Researcher: The target is acyl-coenzyme A thioesterase 13 from Panagrolaimomorpha: MASKLGNLAKNIASAKKFIADIPKMKDFNRVAGECRILSVEEGRVRVELDVNEDQVNSEGTLHGGCTSTLADVFTTVALIATPRGARGATVDLHVSCTAAAKLGETIVIDSTVVKTGRSMAFTRAEFYRKSDNKPVALCLHTKAFAPEKLE

The starting minibinder is: SPRLPRADVERIVDEAIDEKVPPGELTADQRAGLFDFLVEMTVEMGPPNAPELPDFFKYLDGVTLMTLWRKSQ

Co-folded model of the target and the binder:
Amino acid sequence: MASKLGNLAKNIASAKKFIADIPKMKDFNRVAGECRILSVEEGRVRVELDVNEDQVNSEGTLHGGCTSTLADVFTTVALIATPRGARGATVDLHVSCTAAAKLGETIVIDSTVVKTGRSMAFTRAEFYRKSDNKPVALCLHTKAFAPEKLE
Amino acid sequence: SPRLPRADVERIVDEAIDEKVPPGELTADQRAGLFDFLVEMTVEMGPPNAPELPDFFKYLDGVTLMTLWRKSQ
């Protein structure tokens, strides 16, 4: 068996465990709350969640800062779910909010690794309302990897 | 960290296949191939990964296990 596939399997399991553990985390990632996993594949993570009271602005819709945190979290999880498994460090996070998601609505977050190189990873997240598949946000997240240890 | 005995790995893999792969999905030869692949993959993870073994199979579904196996062929 190739060690690459063993690493991928381990990292997919770790990604799923990470998502399941979010509500118990003491760091900022806990803002994502309870998410239901739709799928975790090599370089792609699909989750859904019901927008909760801790995630909304004063108008009762998904806070743009929460959208940014969700994008950060799930694009990073998509990157973990690769043979490399490294999280990287954020270089750029770009969030375009295109529609509201109200308290209690279910959103789907579809996060994908678009491309990786030796030093950089380019990822994307698409948010949409589950009820009608309308786009809620499009997010781009560029991450940098630490230099390889074999140098 | 101590390595799990191979017999324990084999038992965990057997149980994971039985739990996660629907009856009749695989022929006997296919099941044997999947079993051998998963045992060898799990052994390769080695002692640093041994404490994670229950979580490893807890968080992988049958579709994922079969996809990994098919990628190895």
């Amino acid at each position: 068996m190739a060690s690459k596939l063993g690493n991928l399997a381990k990292n997919i399991a770790s990604a799923k465990k990470f998502i399941a553990d979010i509500p118990k985390m003491k760091d900022f990632n806990r803002v994502a709350g309870e998410c239901r996993i739709l799928s975790v594949e090599e370089g792609r993570v699909r989750v859904e969640l019901d927008v909760n009271e801790d995630q909304v602005n004063s108008e009762g819709t998904l806070h743009g800062g929460c959208t940014s945190t969700l994008a950060d979290v799930f694009t990073t999880v998509a990157l973990i779910a690769t043979p490399r498994g490294a999280r990287g460090a954020t270089v750029d996070l770009h969030v375009s909010c295109t529609a509201a998601a109200k308290l209690g609505e279910t959103i789907v977050i579809d996060s994908t690794v678009v491309k990786t190189g030796r030093s950089m990873a380019f990822t994307r997240a698409e948010f949409y309302r589950k009820s009608d598949n309308k786009p809620v946000a499009l997010c781009l997240h560029t991450k940098a990897f630490a230099p390889e240890k074999l140098e | 960290s101590p390595r799990l005995p191979r017999a324990d790995v084999e038992r965990i893999v057997d149980e994971a296949i039985d739990e996660k792969v629907p009856p009749g999905e695989l022929t006997a030869d296919q099941r044997a191939g999947l079993f051998d692949f998963l045992v060898e993959m799990t052994v390769e993870m080695g002692p640093p990964n041994a404490p994670e073994l229950p979580d490893f199979f807890k968080y992988l579904d049958g579709v994922t296990l079969m996809t990994l196996w098919r990628k190895s062929q």

Modeller: Every structure and binding outcome here is predicted, and none is measured.

Researcher: The first mutant changes the binder with M41Y and E44Q in helix 2, F56L in helix 3 and D61Y in a loop. What happens?

Modeller: The starting binder has no reliable placement, so the old residues have no assignable contacts. The mutant is predicted to bind more weakly, and its placement is also uncertain.

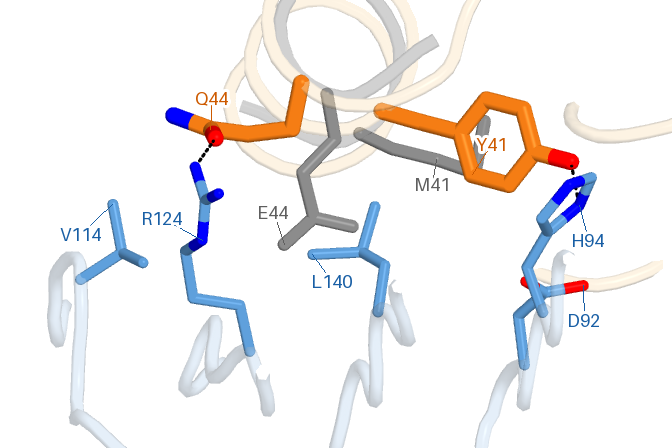
Binder mutations M41Y and E44Q are overlaid near target D92, H94 and R124, with old side chains gray, new ones orange and target residues blue. Here and below, any dashes link polar atoms that lie close in one sampled model; the discussion ignores those that don't recur across predictions.

Researcher: Back on the starting design, what about D14E in helix 1, V21F in a loop, D55E in helix 3 and T64D in helix 4?

Modeller: Predicted binding is reduced. With no dependable pose before or after, contacts cannot explain why.

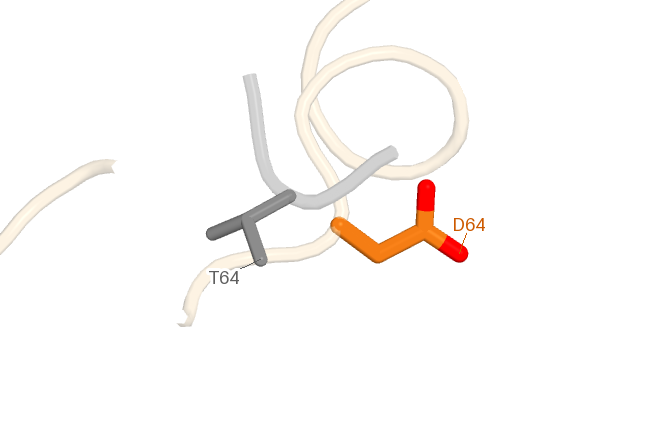
Binder mutation T64D is overlaid on the old residue, with no target residue close enough to draw.

Researcher: And F37V in helix 2 with D55E, plus L60F and D61A in the loop after helix 3?

Modeller: That set is expected to hurt. The binder still has no definite site on the target.

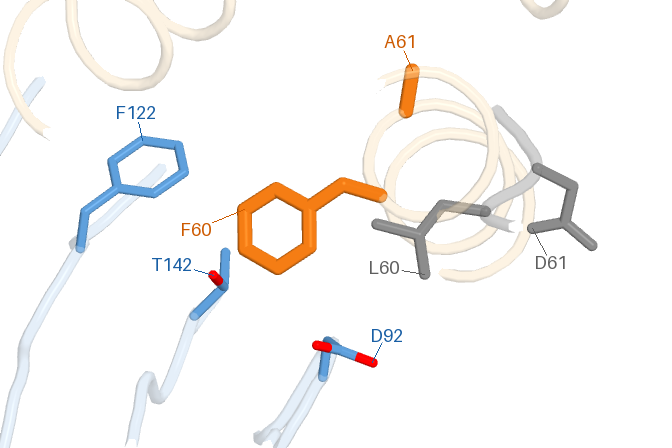
An overlay shows binder mutations L60F and D61A near target D92, F122 and T142.

Researcher: Suppose M41I and D55Q come with S72V in helix 4.

Modeller: Predicted affinity falls, and the docking is too uncertain to suggest a cause.

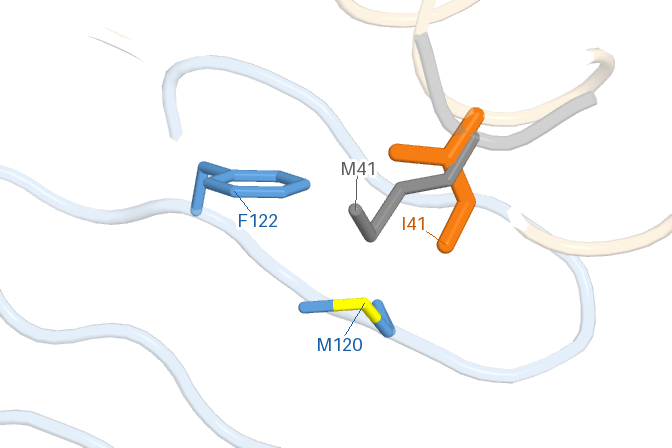
An overlay shows binder mutation M41I near target M120 and F122.

Researcher: What about F37S and E40L in helix 2, L60A in the loop and L68Y in helix 4?

Modeller: They are predicted to impair binding. Two large hydrophobic side chains become small, but without a settled pose I cannot tie that to the interface.

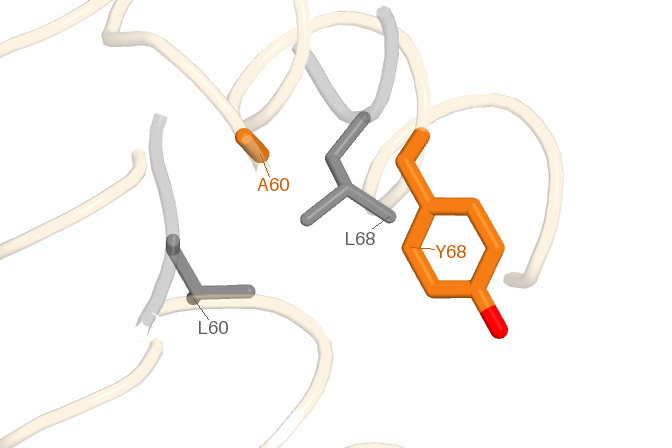
Binder mutations L68Y and L60A are overlaid on the old residues, with no target residue within drawing range.

Researcher: And L68Y with E44D in helix 2 and Y59Q in helix 3?

Modeller: This mutant is predicted to bind more weakly, again with no trustworthy contacts. The starting sequence remains the best design so far.

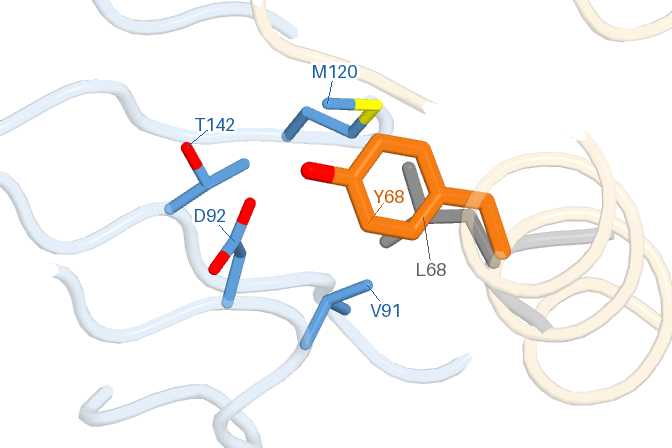
An overlay shows binder mutation L68Y near target V91, D92, M120 and T142.

Researcher: How does F56L fare with G62A and T64D, both in helix 4?

Modeller: The old residues have no established partners. Predicted affinity rises sharply, and the binder takes a confident pose against the target's N-terminal helix. Binder L56 rests on target A9, binder D64 forms a salt bridge with target K16, and binder A62 makes no consistent contact.

Leucine may fit well over the small alanine, and replacing glycine may steady helix 4. Yet F56L and T64D each appear in an earlier losing mutant, and G62A is not isolated, so the credit belongs to the combination. All three carry forward.

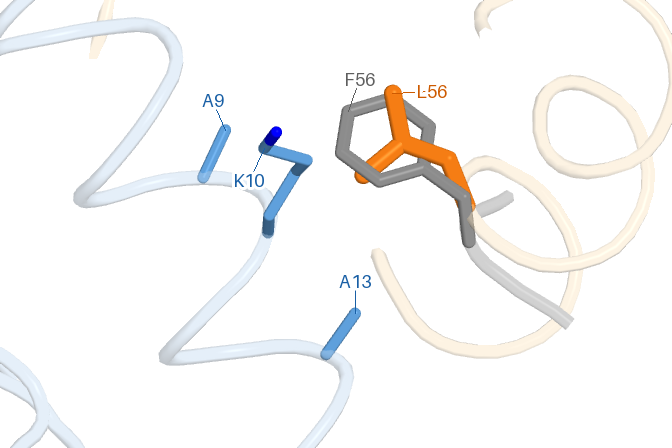
Binder mutation F56L is shown with target A9, K10 and A13.

Researcher: On that design, what do Y59D, L60F and S72F do?

Modeller: Binder Y59 lies against target A13, K16 and K17, with a backbone hydrogen bond to K16. Binder L60 covers target A9, I12 and A13, while binder S72 grazes target L5. Predicted binding is greatly reduced, and the pose becomes unreliable. Losing the tyrosine ring or crowding the leucine's site could be responsible.

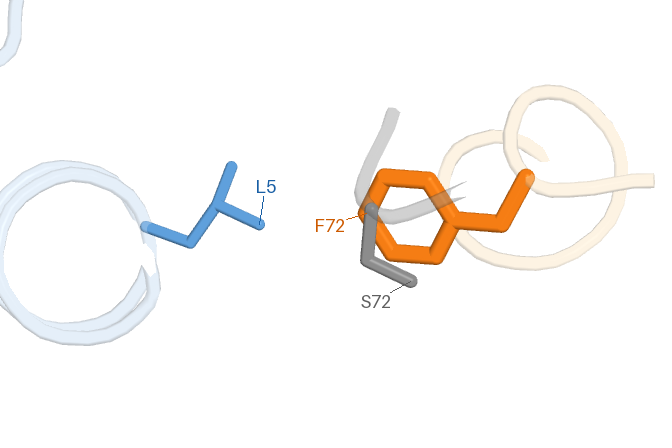
Binder mutation S72F is laid onto the earlier pose beside target L5.

Researcher: What if L60F comes with Y59R and D61S instead?

Modeller: Binder Y59 and L60 meet the target helix as before, and binder D61 makes a salt bridge with target K16. The mutant is predicted to bind far more weakly and has no clear placement. Removing an acid while adding arginine near the target's lysines plausibly spoils the charge match.

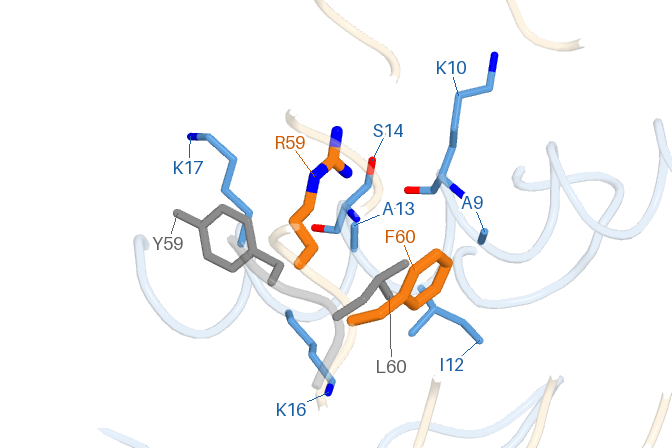
Binder mutations Y59R and L60F are laid onto the earlier pose near target A9, I12, A13, K16 and K17.

Researcher: And F37L, Y59E and L60Y?

Modeller: Binder F37 touches target L5, while the other two cover the patch around target A13. Predicted affinity falls steeply, leaving the pose uncertain. Glutamate might seem suited to nearby lysines, but it lacks a ring to lie along their hydrocarbon stems. The accompanying mutations could matter just as much.

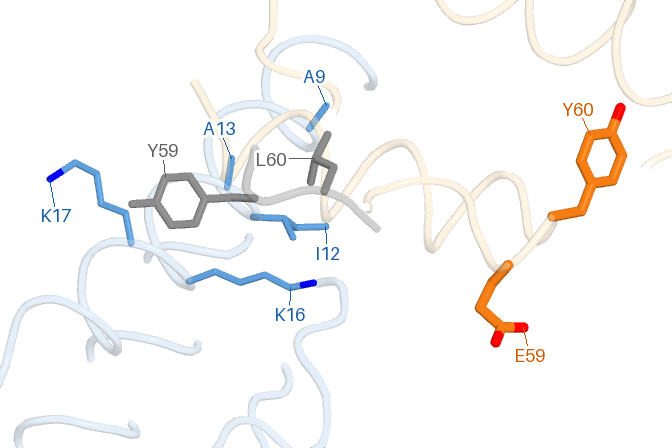
Binder mutations Y59E and L60Y are laid onto the earlier pose near target A9, I12, A13, K16 and K17.

Researcher: Take M45W in helix 2, L60D, and D64Q and K71I in helix 4.

Modeller: Binder M45 contacts target G6 and K10. Binder K71 lies along target L5 and L8 and pairs with target E42, while binder L60 covers its nonpolar patch and D64 pairs with target K16. These mutations are expected to hurt badly, and no dependable pose survives. They remove salt-bridging charges and put an acid against a hydrophobic surface, either of which could be costly.

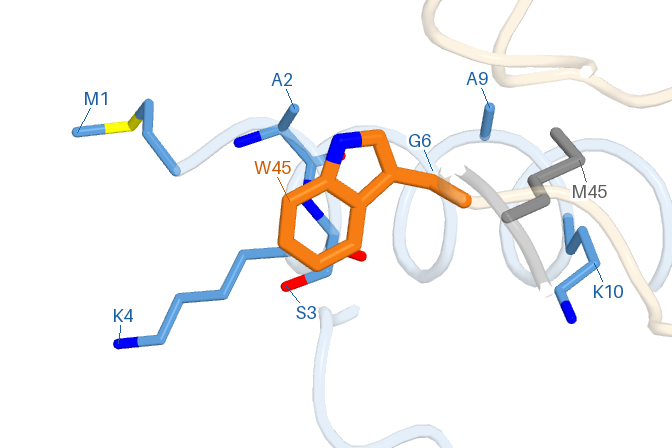
Binder mutation M45W is laid onto the earlier pose near target A2, S3, G6 and K10.

Researcher: What about M41R and D64S, with E52D in helix 3?

Modeller: Binder M41 sits over target L5, G6 and A9, binder D64 pairs with target K16, and binder E52 just brushes target K10. Predicted binding is much reduced, and the new contacts cannot be assigned. Arginine probably suits methionine's nonpolar site poorly, and serine cannot supply aspartate's charge.

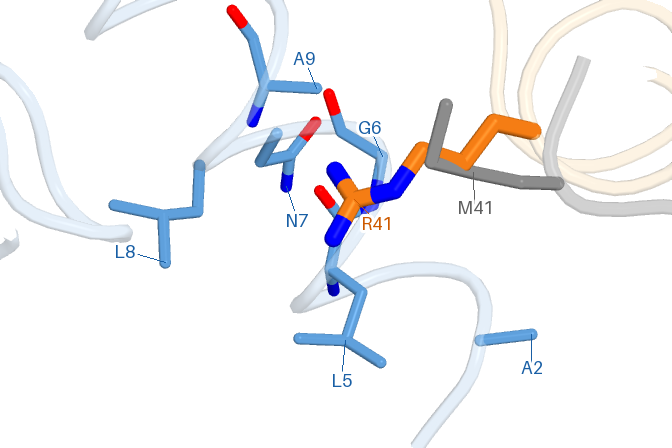
Binder mutation M41R is laid onto the earlier pose near target L5, G6 and A9.

Researcher: How about Y59R, D61Y, L68F and K71A?

Modeller: Binder L68 nestles against target L8 and A9. Binder Y59 and D61 both engage target K16, and binder K71 reaches target L5, L8 and E42. The set is predicted to impair binding severely. The pose is again doubtful, perhaps because packing and charge pairing are disturbed together.

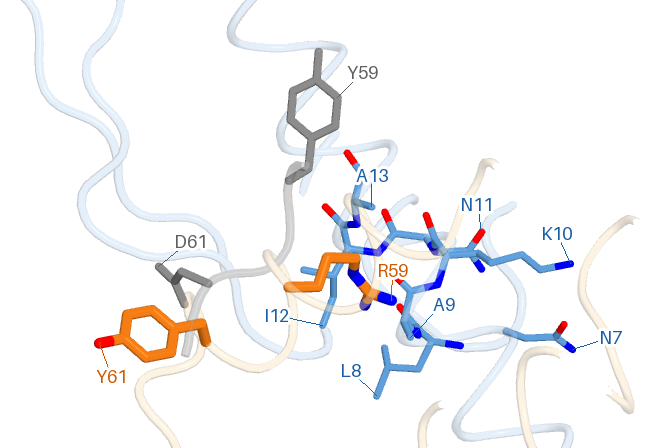
Binder mutations Y59R and D61Y are laid onto the earlier pose near target A9, K10, I12 and A13.

Researcher: And T27S in a loop, with V63T and D64V in helix 4?

Modeller: Of these binder residues, only D64 has a persistent partner, target K16. Predicted affinity falls a long way, and the binder loses its defined placement. The missing salt bridge is the likeliest cause, although the other mutations could affect the binder's own fold.

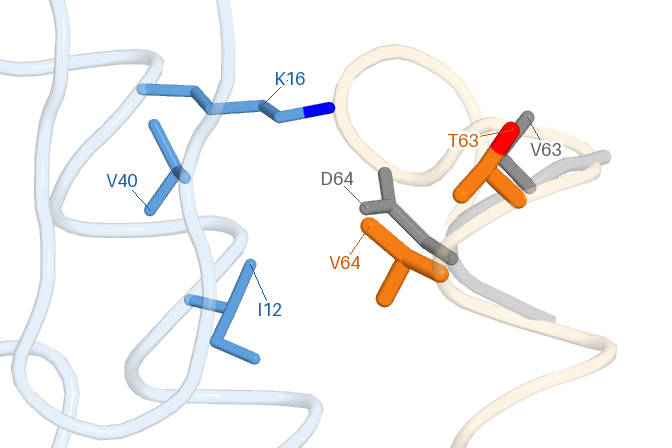
Binder mutations D64V and V63T are shown with target I12, K16 and V40.

Researcher: What happens with F35Y in helix 2, P51E and D55E in helix 3, and T67R in helix 4?

Modeller: None of the old residues consistently touches the target. This mutant is predicted to bind much more tightly than the best design so far. Binder R67 now lies against target E41, binder E55 lightly touches target K17, and the unchanged binder K71 adds packing against its salt-bridge partner, target E42. Binder Y35 and E51 find no lasting contact.

Arginine may extend the interface toward the target's acidic patch, although it shows no salt bridge. Replacing proline might also help helix 3. The effects cannot be separated, and all four mutations carry forward.

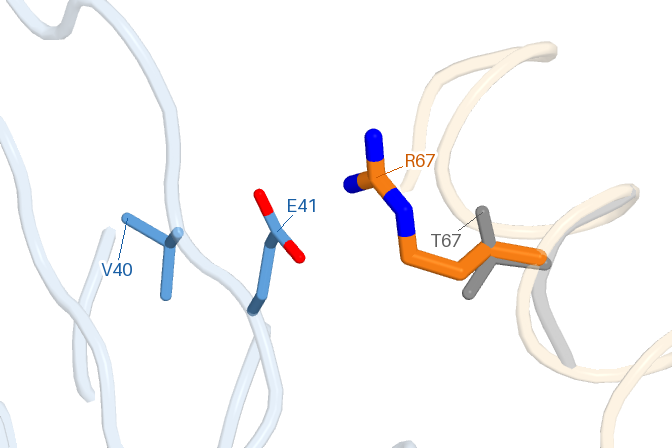
Binder mutation T67R is shown with target V40 and E41.

Researcher: From there, what about E44A, Y59Q and D64E?

Modeller: Binder E44 touches target A2, binder Y59 spans target A13, K16 and K17, and binder D64 pairs with K16. Predicted binding is sharply reduced, with no secure pose. Keeping a negative charge at binder position 64 is therefore not enough here. Its longer reach, the lost ring or the shortened residue 44 may be to blame.

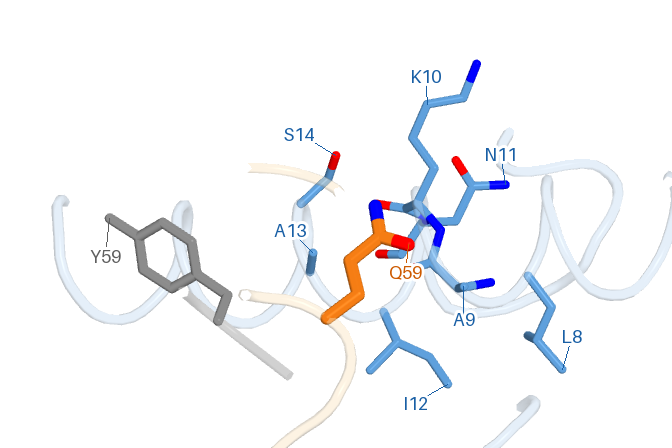
Binder mutation Y59Q is laid onto the earlier pose near target A9, K10, I12 and A13.

Researcher: And E44D, M45R and R67M?

Modeller: Binder E44, M45 and R67 contact target A2, G6 and E41, respectively. The mutant is predicted to bind more weakly, though it keeps a defined pose. Binder D44 touches target A2 and S3 and hydrogen-bonds to the S3 backbone. Binder R45 touches target S3 and hydrogen-bonds to target N7, but sits close to the positive target K10. Binder M67 still meets target E41, while binder K71 loses its packing against target E42. Charge repulsion and that lost packing may outweigh the new hydrogen bonds, and these mutations are not kept.

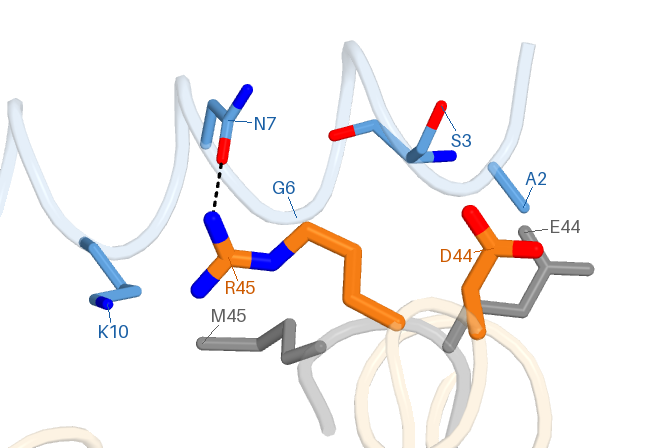
Binder mutations E44D and M45R are shown with target A2, S3, G6, N7 and K10.

Researcher: Which design is best overall?

Modeller: The one carrying F35Y, P51E, D55E, F56L, G62A, T64D and T67R. It has a confidently modelled interface and is predicted to bind far more tightly than the start: SPRLPRADVERIVDEAIDEKVPPGELTADQRAGLYDFLVEMTVEMGPPNAEELPELFKYLDAVDLMRLWRKSQ

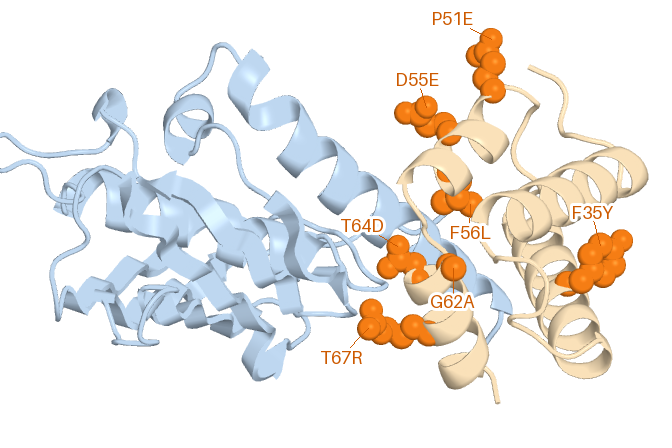
The whole final complex shows the target in pale blue and the binder in pale orange, with side chains that differ from the start as orange spheres.

Researcher: What does this target want from a binder?

Modeller: The predictions favor a hydrophobic face along the target's N-terminal helix. Binder F37, M41, M45 and L68 cover target L5, G6, L8 and A9, with binder E44 at the edge by target A2. Leucines at binder positions 56 and 60 cover the patch of target A9, I12 and A13, and the aromatic binder Y59 reaches target K16 and K17.

Around that face, they favor complementary charges: aspartates at binder positions 61 and 64 for target K16, and long basic side chains at 67 and 71 for target E41 and E42.

They disfavor mutants that put charge at binder positions 41, 45 or 60, enlarge L60 to an aromatic, take the ring from position 59 or replace the salt-bridging residues. Because the mutations come in groups, each single-position preference remains an inference.